Student: What is the target, and where is the site?

Tutor: It is a bacterial DNA-binding response regulator. The site spans strands and loops in the C-terminal part of the chain, with basic side chains beside an aromatic and aliphatic patch. All structures and binding outcomes here come from computation rather than measurement.

Student: The target sequence is MNKPYTVLIIDDEHLARLRLKKLVEKFTEAFTLVGEAKNGIEALKLIDDIKPDLIFLDIEMPGLTGFELLKKLNHIPLIIFCTAFEDYSLKAFESNSIDYLIKPVKEKRLEQTVLKLQQLKDNFSKENVLTALSNIALKKKDNTIASIAVKKGDKIVFVKLEDISHFKATEKYVTLFTNSGCELIEQSLTQLENKLPSHFLRVHRSYLINTHYVKDFQKYFNNRYIINLNNSKKTIITSGRSYKNNIKSFINP

The starting design, a 91-residue minibinder, is MELEIEQFSDDDIDIDVLVDSEEEVEKYLEVAKEEAKKQGLPVVEDKEDGVTVVKAGKIHLLMAQYQLFITVPSKELMEIFKKALEEAYNQ

Backbone model:
């Protein structure tokens, strides 16, 4: 008979912690709750003191983030990530983590997590699982969005970032461009600029470009650049004068 | 047609025009060239590699694909060019 995992819940939002606590307490054969933490600093001390088998870990905490917490641990417990549904890059970890839960966590979803944990106890060494989690924790500093979800009628289509040459904003919409065509999206250029990897560069009030598609930059009068893209349409984009520093910083980091 | 005014100084003002078609931006370039000619200054035009530069004194036009920039040395000229572009758009 397998012993329940001793667990900590780590989340800075009181209601989210309370909701998860009540849910975890329904699975007494899988989990024994041994504590809670409201931030990463408190969690670090509790993990060192208690040495739980497993933690439910929120990634987005003020101060010490969930990823930063993992780097500071002397002993790494099993990890189940719990986070708000706002970060598409984290979905790429579902195949490589113990589990990744979107808040608010539903009972049926947690049942699937319990089944995963039972299979790990039965089929995998604990050392191999901890090694895999350590590798994932090290890679999370480089965690980037790999694709953008695009709504096409009743479908959601995923467009890989490597296929996108640029974004163009119009009055109502942002259009993403690939060699095969274009798609309308609901995000603004500012939202995309904050979310996408740094090789996506804002060069004009209406243009965000993938610098991996830049053939050349050509300087013109008044601190403007003509940007030739190496996409199928050989797109030419002229920078805004107010964006000169973005371009200069990219060219001469 | 999307149009934005950016003022850098009393004598350095941009009109930033963005359109959806190359035919439309060429239409607006011709409108801007005609307004520049009305100022009585020699107009010099250079086209190379899909980029058109037009200079008339301190008035500069820069066009490529879907974008046209008009740099003017006064607010009075800015209003003249803006009005001409808006009239062409509404026809």
């Amino acid at each position: 008979m397998n012993k329940p995992y001793t667990v900590l819940i780590i989340d800075d939002e009181h209601l989210a912690r309370l909701r998860l606590k009540k849910l975890v307490e329904k699975f007494t054969e899988a989990f024994t709750l041994v504590g809670e933490a409201k931030n990463g600093i408190e969690a670090l001390k509790l993990i060192d003191d208690i040495k739980p088998d497993l933690i439910f870990l929120d990634i987005e905490m003020p101060g010490l983030t969930g990823f930063e917490l993992l780097k500071k641990l002397n002993h790494i417990p099993l990890i189940i990530f719990c986070t708000a549904f706002e970060d598409y890059s984290l979905k790429a970890f579902e195949s490589n983590s113990i589990d990744y839960l979107i808040k608010p966590v539903k009972e049926k979803r947690l049942e699937q997590t319990v089944l995963k944990l039972q299979q790990l106890k039965d089929n995998f060494s604990k050392e191999n699982v901890l090694t895999a989690l350590s590798n994932i924790a090290l890679k999370k500093k480089d965690n980037t969005i790999a694709s953008i979800a695009v709504k096409k009628g009743d479908k959601i289509v995923f467009v890989k970032l490597e296929d996108i040459s640029h974004f163009k904003a119009t009055e109502k919409y942002v259009t993403l461009f690939t060699n095969s065509g274009c798609e309308l999206i609901e995000q603004s250029l500012t939202q995309l600029e904050n979310k996408l990897p740094s090789h996506f560069l804002r060069v004009h009030r209406s243009y965000l470009i993938n610098t991996h598609y830049v053939k050349d930059f050509q300087k013109y009068f008044n601190n403007r650049y003509i940007i030739n893209l190496n996409n199928s349409k050989k797109t030419i984009i002229t920078s805004g004068r107010s964006y000169k520093n973005n371009i200069k910083s990219f060219i001469n980091p | 047609m999307e149009l934005e005014i950016e003022q850098f100084s009393d004598d350095d003002i941009d009109i930033d025009v963005l359109v959806d078609s190359e035919e439309e931006v060429e239409k607006y370039l011709e409108v801007a060239k005609e307004e520049a000619k009305k100022q009585g200054l020699p107009v010099v035009e250079d086209k190379e590699d899909g980029v058109t530069v037009v200079k008339a004194g301190k008035i500069h036009l820069l066009m490529a694909q879907y974008q046209l920039f008009i740099t003017v040395p006064s607010k009075e000229l800015m209003e003249i060019f803006k009005k001409a572009l808006e009239e062409a758009y509404n026809q």

Against that incumbent, how does a design with E6→L, F8→A, D20→G and Y66→R fare?

Tutor: Binder E6 hydrogen-bonds to target S242, F8 rests against target R241, D20 pairs with target K168, and Y66 grazes target K168 and Y207. Predicted affinity decreases sharply. No reliable pose emerges, perhaps because several contacts go at once.

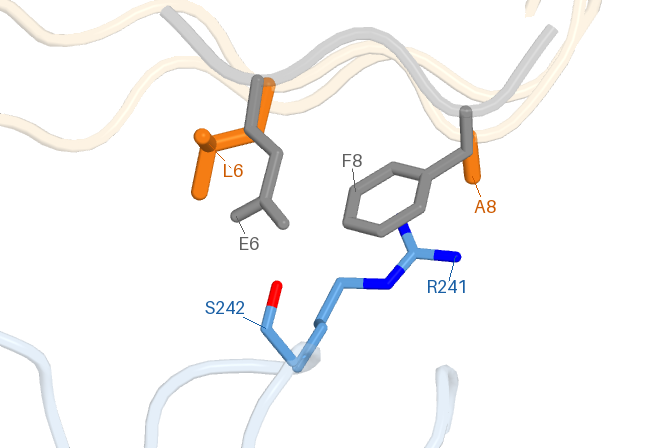
F8→A and E6→L near target R241 and S242, with old side chains gray, new ones orange and target residues blue. Throughout, dashed lines are the polar contacts of just the one model drawn; only those that persist from model to model count as bonds in the text.

Student: What about E2→T, E6→K and K55→R?

Tutor: Binder E2 lies against target T170 and E171, bonding to the latter's backbone. E6 bonds to target S242, and K55 touches target F221. There is a large decrease in predicted affinity, with no dependable placement. Replacing acids may suit this basic site poorly.

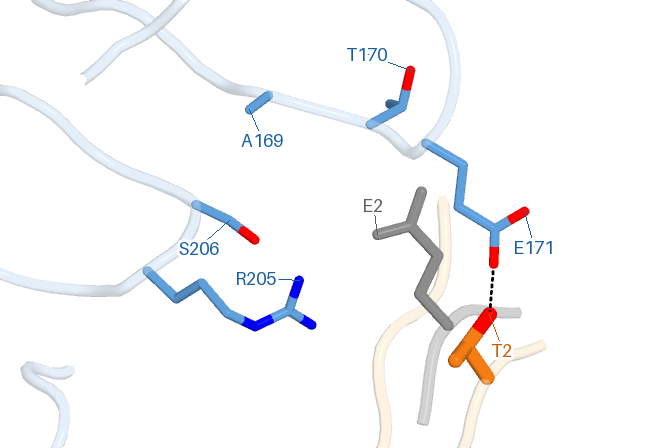
E2→T near target T170, E171 and R205.

Student: And D16→S, V19→P and Q65→E?

Tutor: Binder D16 bonds to target H204 and forms a salt bridge with R205. V19's backbone bonds to target K168, while loop residue Q65 bonds to the target backbone at K234 and I236. Predicted affinity decreases steeply, and the pose is uncertain. Serine lacks the charge, proline restricts the backbone, and glutamate lacks glutamine's side-chain hydrogen-bond donor, so any could contribute.

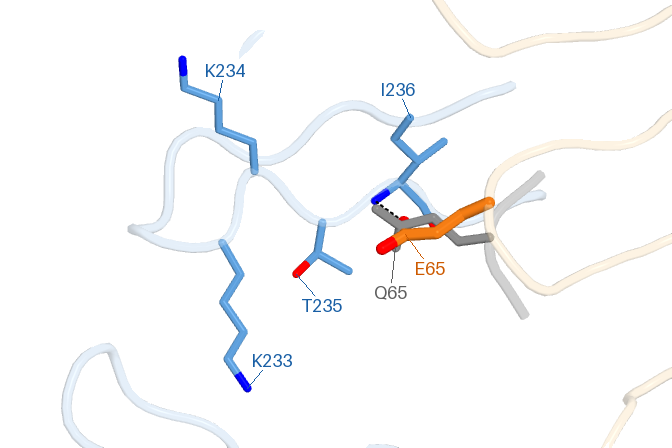
Q65→E near target K234, T235 and I236.

Student: Suppose we take D16→E, L18→E, E30→K and L62→T.

Tutor: Binder D16 engages target H204 and R205, L18 lies against target K168 and Y207, and L62 against target Y220 and R224. E30, in a helix, has no lasting target contact. Predicted affinity decreases. E16 adds a salt bridge to target R224, and E18 pairs with K168 and bonds to Y207. However, T62 only skims target F221, and binder E2 and E6 lose contacts. Lost packing may outweigh the new charge pairs.

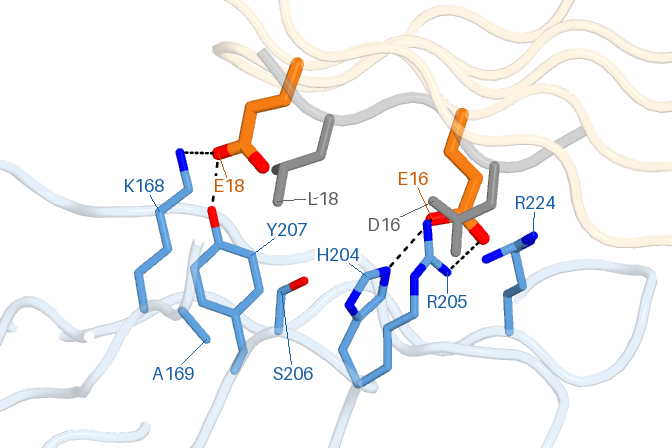
L18→E and D16→E near target K168, H204, R205, Y207 and R224.

Student: What comes of D16→L, L18→F, A64→K and Q65→E?

Tutor: Binder D16 and L18 cover target H204, R205, K168 and Y207. A64 brushes target I226, I236 and T238, beside Q65's backbone bonds. Predicted affinity decreases greatly, without a trustworthy pose. Removing an acid from beside arginine and putting lysine near isoleucines are both plausible costs.

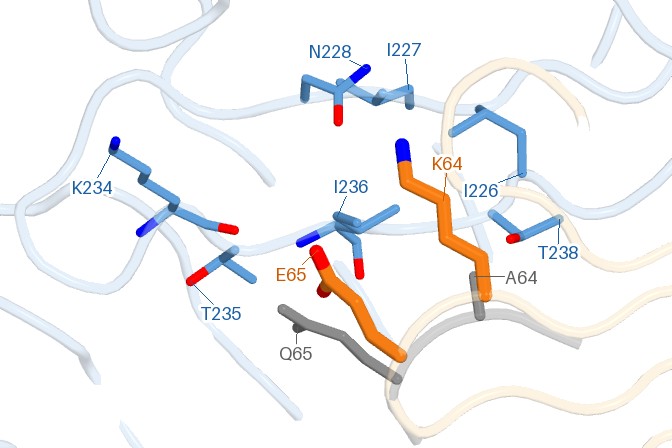
Q65→E and A64→K, laid onto the earlier design's pose, near target I226, K234, I236 and T238.

Student: How about E2→R, L3→E and D16→Y?

Tutor: Binder E2 meets target T170 and E171, L3 has no persistent contact, and D16 meets target H204 and R205. The decrease in predicted affinity is large. The binder finds no convincing position, possibly because target R205 loses an acidic partner.

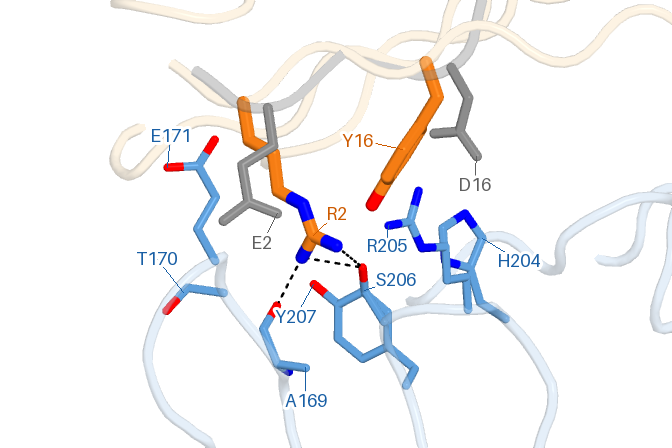
E2→R and D16→Y near target T170, E171, H204 and R205.

Student: And E4→G, K55→S and A64→L?

Tutor: Binder E4 forms a salt bridge with target R205, K55 leans on target F221, and A64 sits lightly by target I226, I236 and T238. Predicted affinity decreases sharply, leaving the pose unresolved. Glycine may loosen the first strand, or leucine may crowd a space that fits alanine.

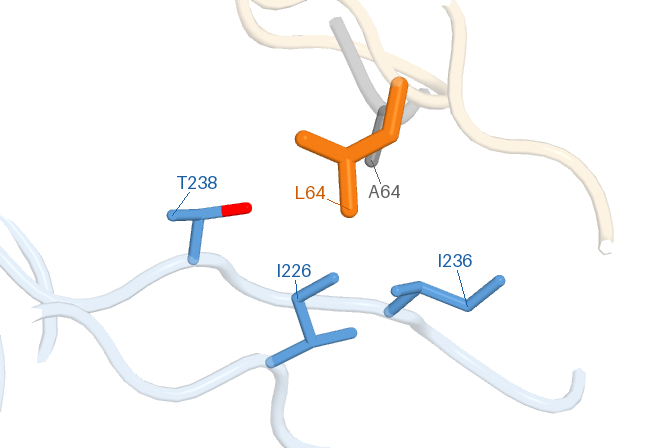
A64→L near target I226, I236 and T238.

Student: What happens with E4→N, G50→Q and Q65→L?

Tutor: Binder E4 pairs with target R205, G50 grazes target I236, and Q65 bonds to the target backbone while resting on T235 and I236. A large decrease in predicted affinity follows. N4 touches R205 without a salt bridge and Q50 reaches I236, but L65 hardly makes contact. Binder D16 and L62 also lose some packing. Leucine's side chain cannot hydrogen-bond, which probably costs the loop its anchor.

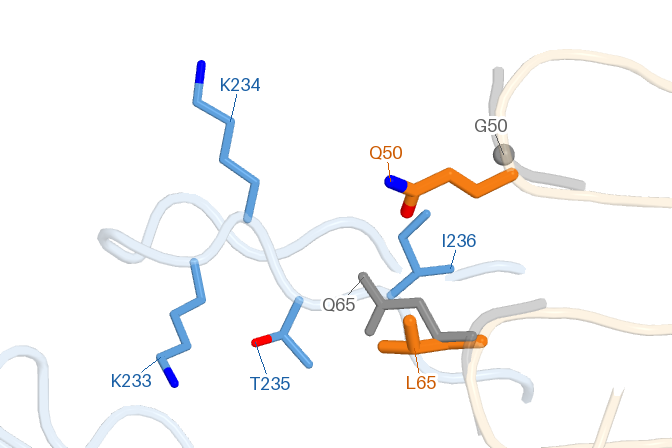
Q65→L and G50→Q near target K234, T235 and I236.

Student: Consider E4→Y, D16→E, V19→T and L62→I.

Tutor: Binder E4 and D16 both pair with target R205, V19's backbone bonds to target K168, and L62 meets target Y220 and R224. Predicted affinity is essentially unchanged, so the incumbent stays. Both salt bridges go, but Y4 lies against R205, E16 still bonds to H204, and T19 keeps the backbone bond. I62 meets target Y220 and I226, and binder A64 settles against I236. New packing may offset the lost charge pairs.

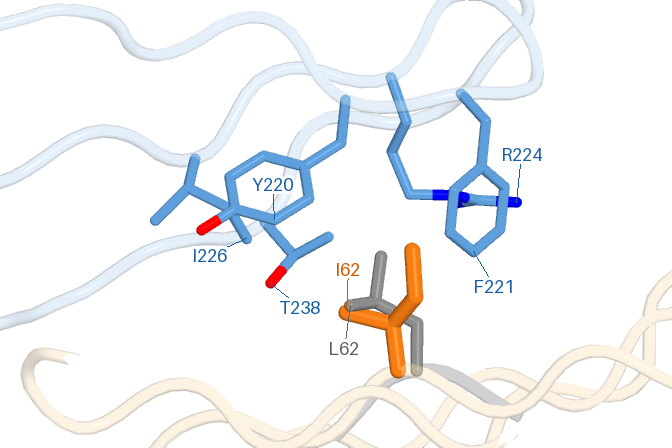
L62→I near target Y220, R224 and I226.

Student: What about D16→E, L18→E and K55→R?

Tutor: Binder D16 engages target H204 and R205, L18 meets target K168 and Y207, and K55 touches target F221. Predicted affinity holds about level, and the starting design remains the incumbent. The glutamates again pair with target R205, R224 and K168, while R55 has no stable contact. The earlier design with both glutamates therefore probably suffers from L62→T or E30→K, and position 62 is the likelier cause because it lies in the interface.

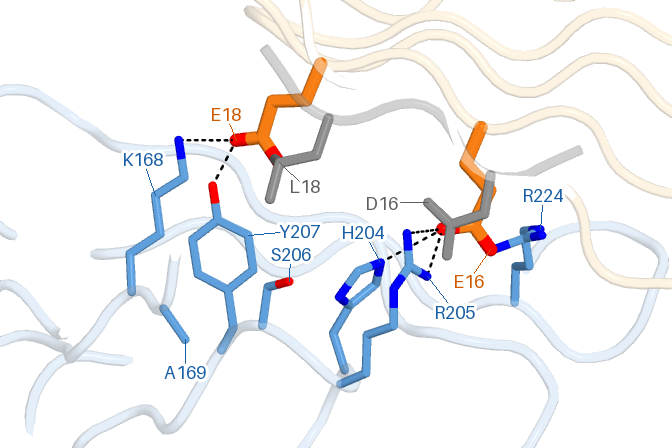
L18→E and D16→E near target K168, H204, R205, Y207 and R224.

Student: And D16→E, L18→M and H60→Q?

Tutor: Binder D16 and L18 have those same partners, while H60 only skims target N222. Predicted affinity increases, and this becomes the incumbent, carrying all three substitutions forward. E16 engages target H204 and R205, M18 rests on Y207, and Q60 lies against F221 and bonds to N222. Binder L62 also reaches F221 and T71 bonds to N222, although E2 and V19 lose contacts. Fuller coverage of F221 and N222 may explain the gain, but no substitution is isolated.

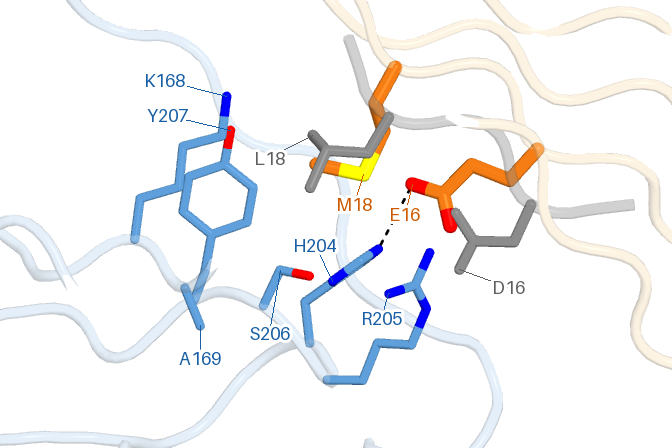
L18→M and D16→E near target K168, H204, R205 and Y207.

Student: From there, what do F8→Y, Q60→Y and F69→Y do?

Tutor: Binder F8 touches target R241, Q60 meets target F221 and N222, and F69 rests on target R224 and T238. Predicted affinity decreases. Y8 keeps its contact and Y69 adds bonds to target H204 and R224, but Y60 loses the N222 bond and binder K55 leaves F221. Glutamine may fit that edge better than a bulky ring.

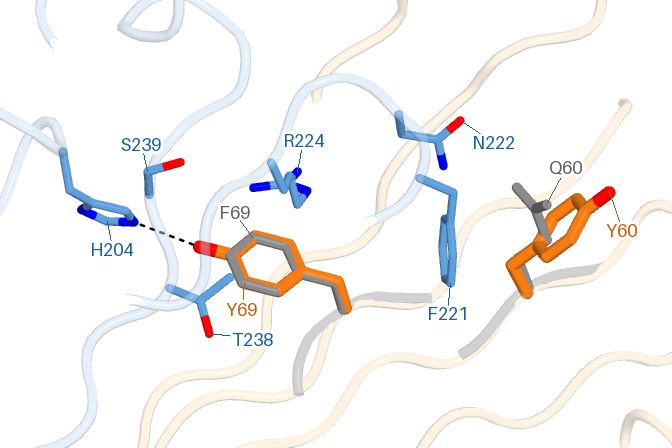
F69→Y and Q60→Y near target H204, F221, N222, R224 and T238.

Student: How do D12→Y, D20→E and Q67→K fare?

Tutor: Binder D12 pairs with target R241, D20 now just brushes target K168, and Q67 lies against target T238, bonding to its backbone. Predicted affinity decreases steeply, with no credible pose. Losing an acid and adding a lysine may both be costly against a basic surface.

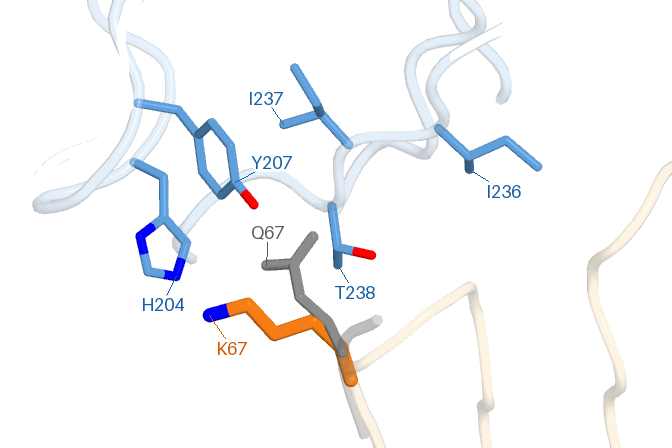
Q67→K near target H204, Y207 and T238.

Student: What about E4→Y, V53→T, L61→M and L62→I?

Tutor: In the incumbent, binder E4 touches target R205 without a salt bridge. V53 rests on target Y220 and F221, L61 grazes F221, and L62 meets both rings and R224. Predicted affinity increases, so all four pass into a new incumbent. Y4, T53 and M61 keep similar contacts, while I62 trades R224 for I226 and binder K55 leaves F221. Isoleucine may fit this hydrophobic patch better, though E4→Y and L62→I also appear in a design with no net gain, so context probably matters.

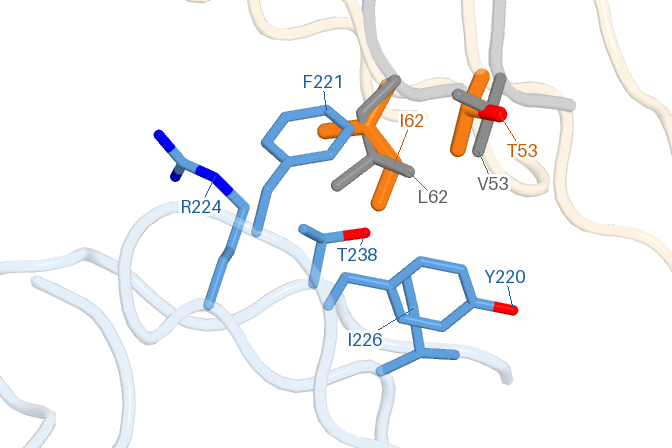
L62→I and V53→T near target Y220, F221, R224 and I226.

Student: And D14→N, E48→N and F69→Y?

Tutor: Binder D14 forms salt bridges with target R224 and R241, E48 grazes target Y220, and F69 rests on target R224 and T238. Predicted affinity decreases greatly. N14 keeps only a hydrogen bond to R224, N48 remains marginal, and Y69 adds a bond to H204. Binder I62 slips off target Y220 and I226. Neutralizing D14 is a likely cause, though both designs containing F69→Y fare worse.

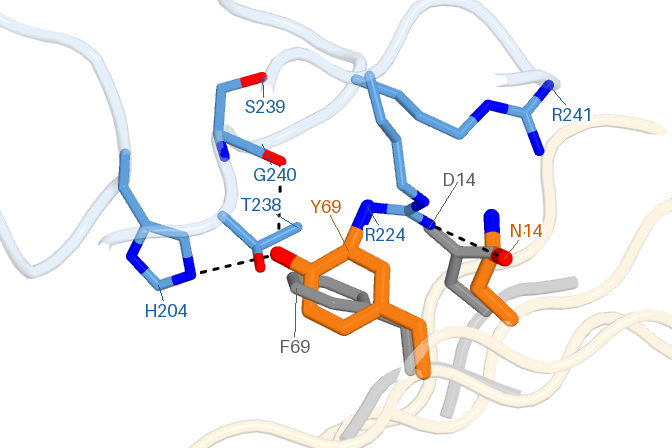
F69→Y and D14→N near target H204, R224, T238 and R241.

Student: Which design is best overall?

Tutor: The one carrying E4→Y, D16→E, L18→M, V53→T, H60→Q, L61→M and L62→I. It has a confidently modelled interface and higher predicted affinity than the start.

Its sequence is MELYIEQFSDDDIDIEVMVDSEEEVEKYLEVAKEEAKKQGLPVVEDKEDGVTTVKAGKIQMIMAQYQLFITVPSKELMEIFKKALEEAYNQ

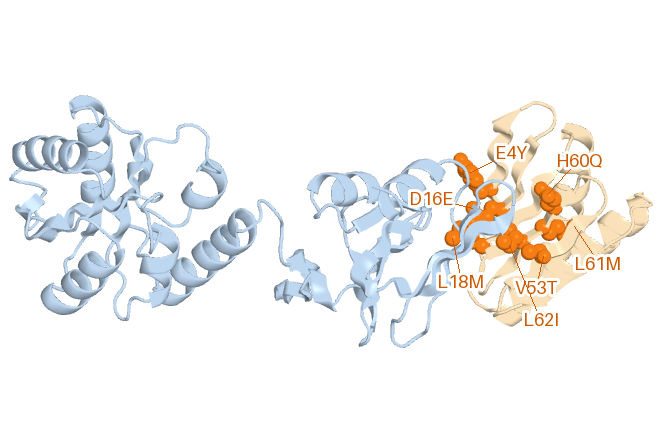
The whole final complex, with the target pale blue, the binder pale orange and side chains that differ from the start as orange spheres.

Student: So what does this target want from a binder?

Tutor: The predictions favor acids at binder 12 and 14 facing target R241 and R224, and glutamate at 16 against H204. Binder Y4 and F8 lie against target R205 and R241, F69 against R224 and T238, and M18 against Y207. The target patch of Y220, F221 and I226 suits branched side chains, as in binder V51, T53 and I62, with small A64 beside target I236. Glutamines at binder 60, 65 and 67 bond to target N222 and the backbone of K234, I236 and T238, while E6 bonds to S242.

Since substitutions come in groups, the cautions are inferences. The predictions favor avoiding neutral residues at 12 and 14, added positive charge, bulk at 64, a small polar residue at 62, tyrosine at 69, and replacement of those glutamines.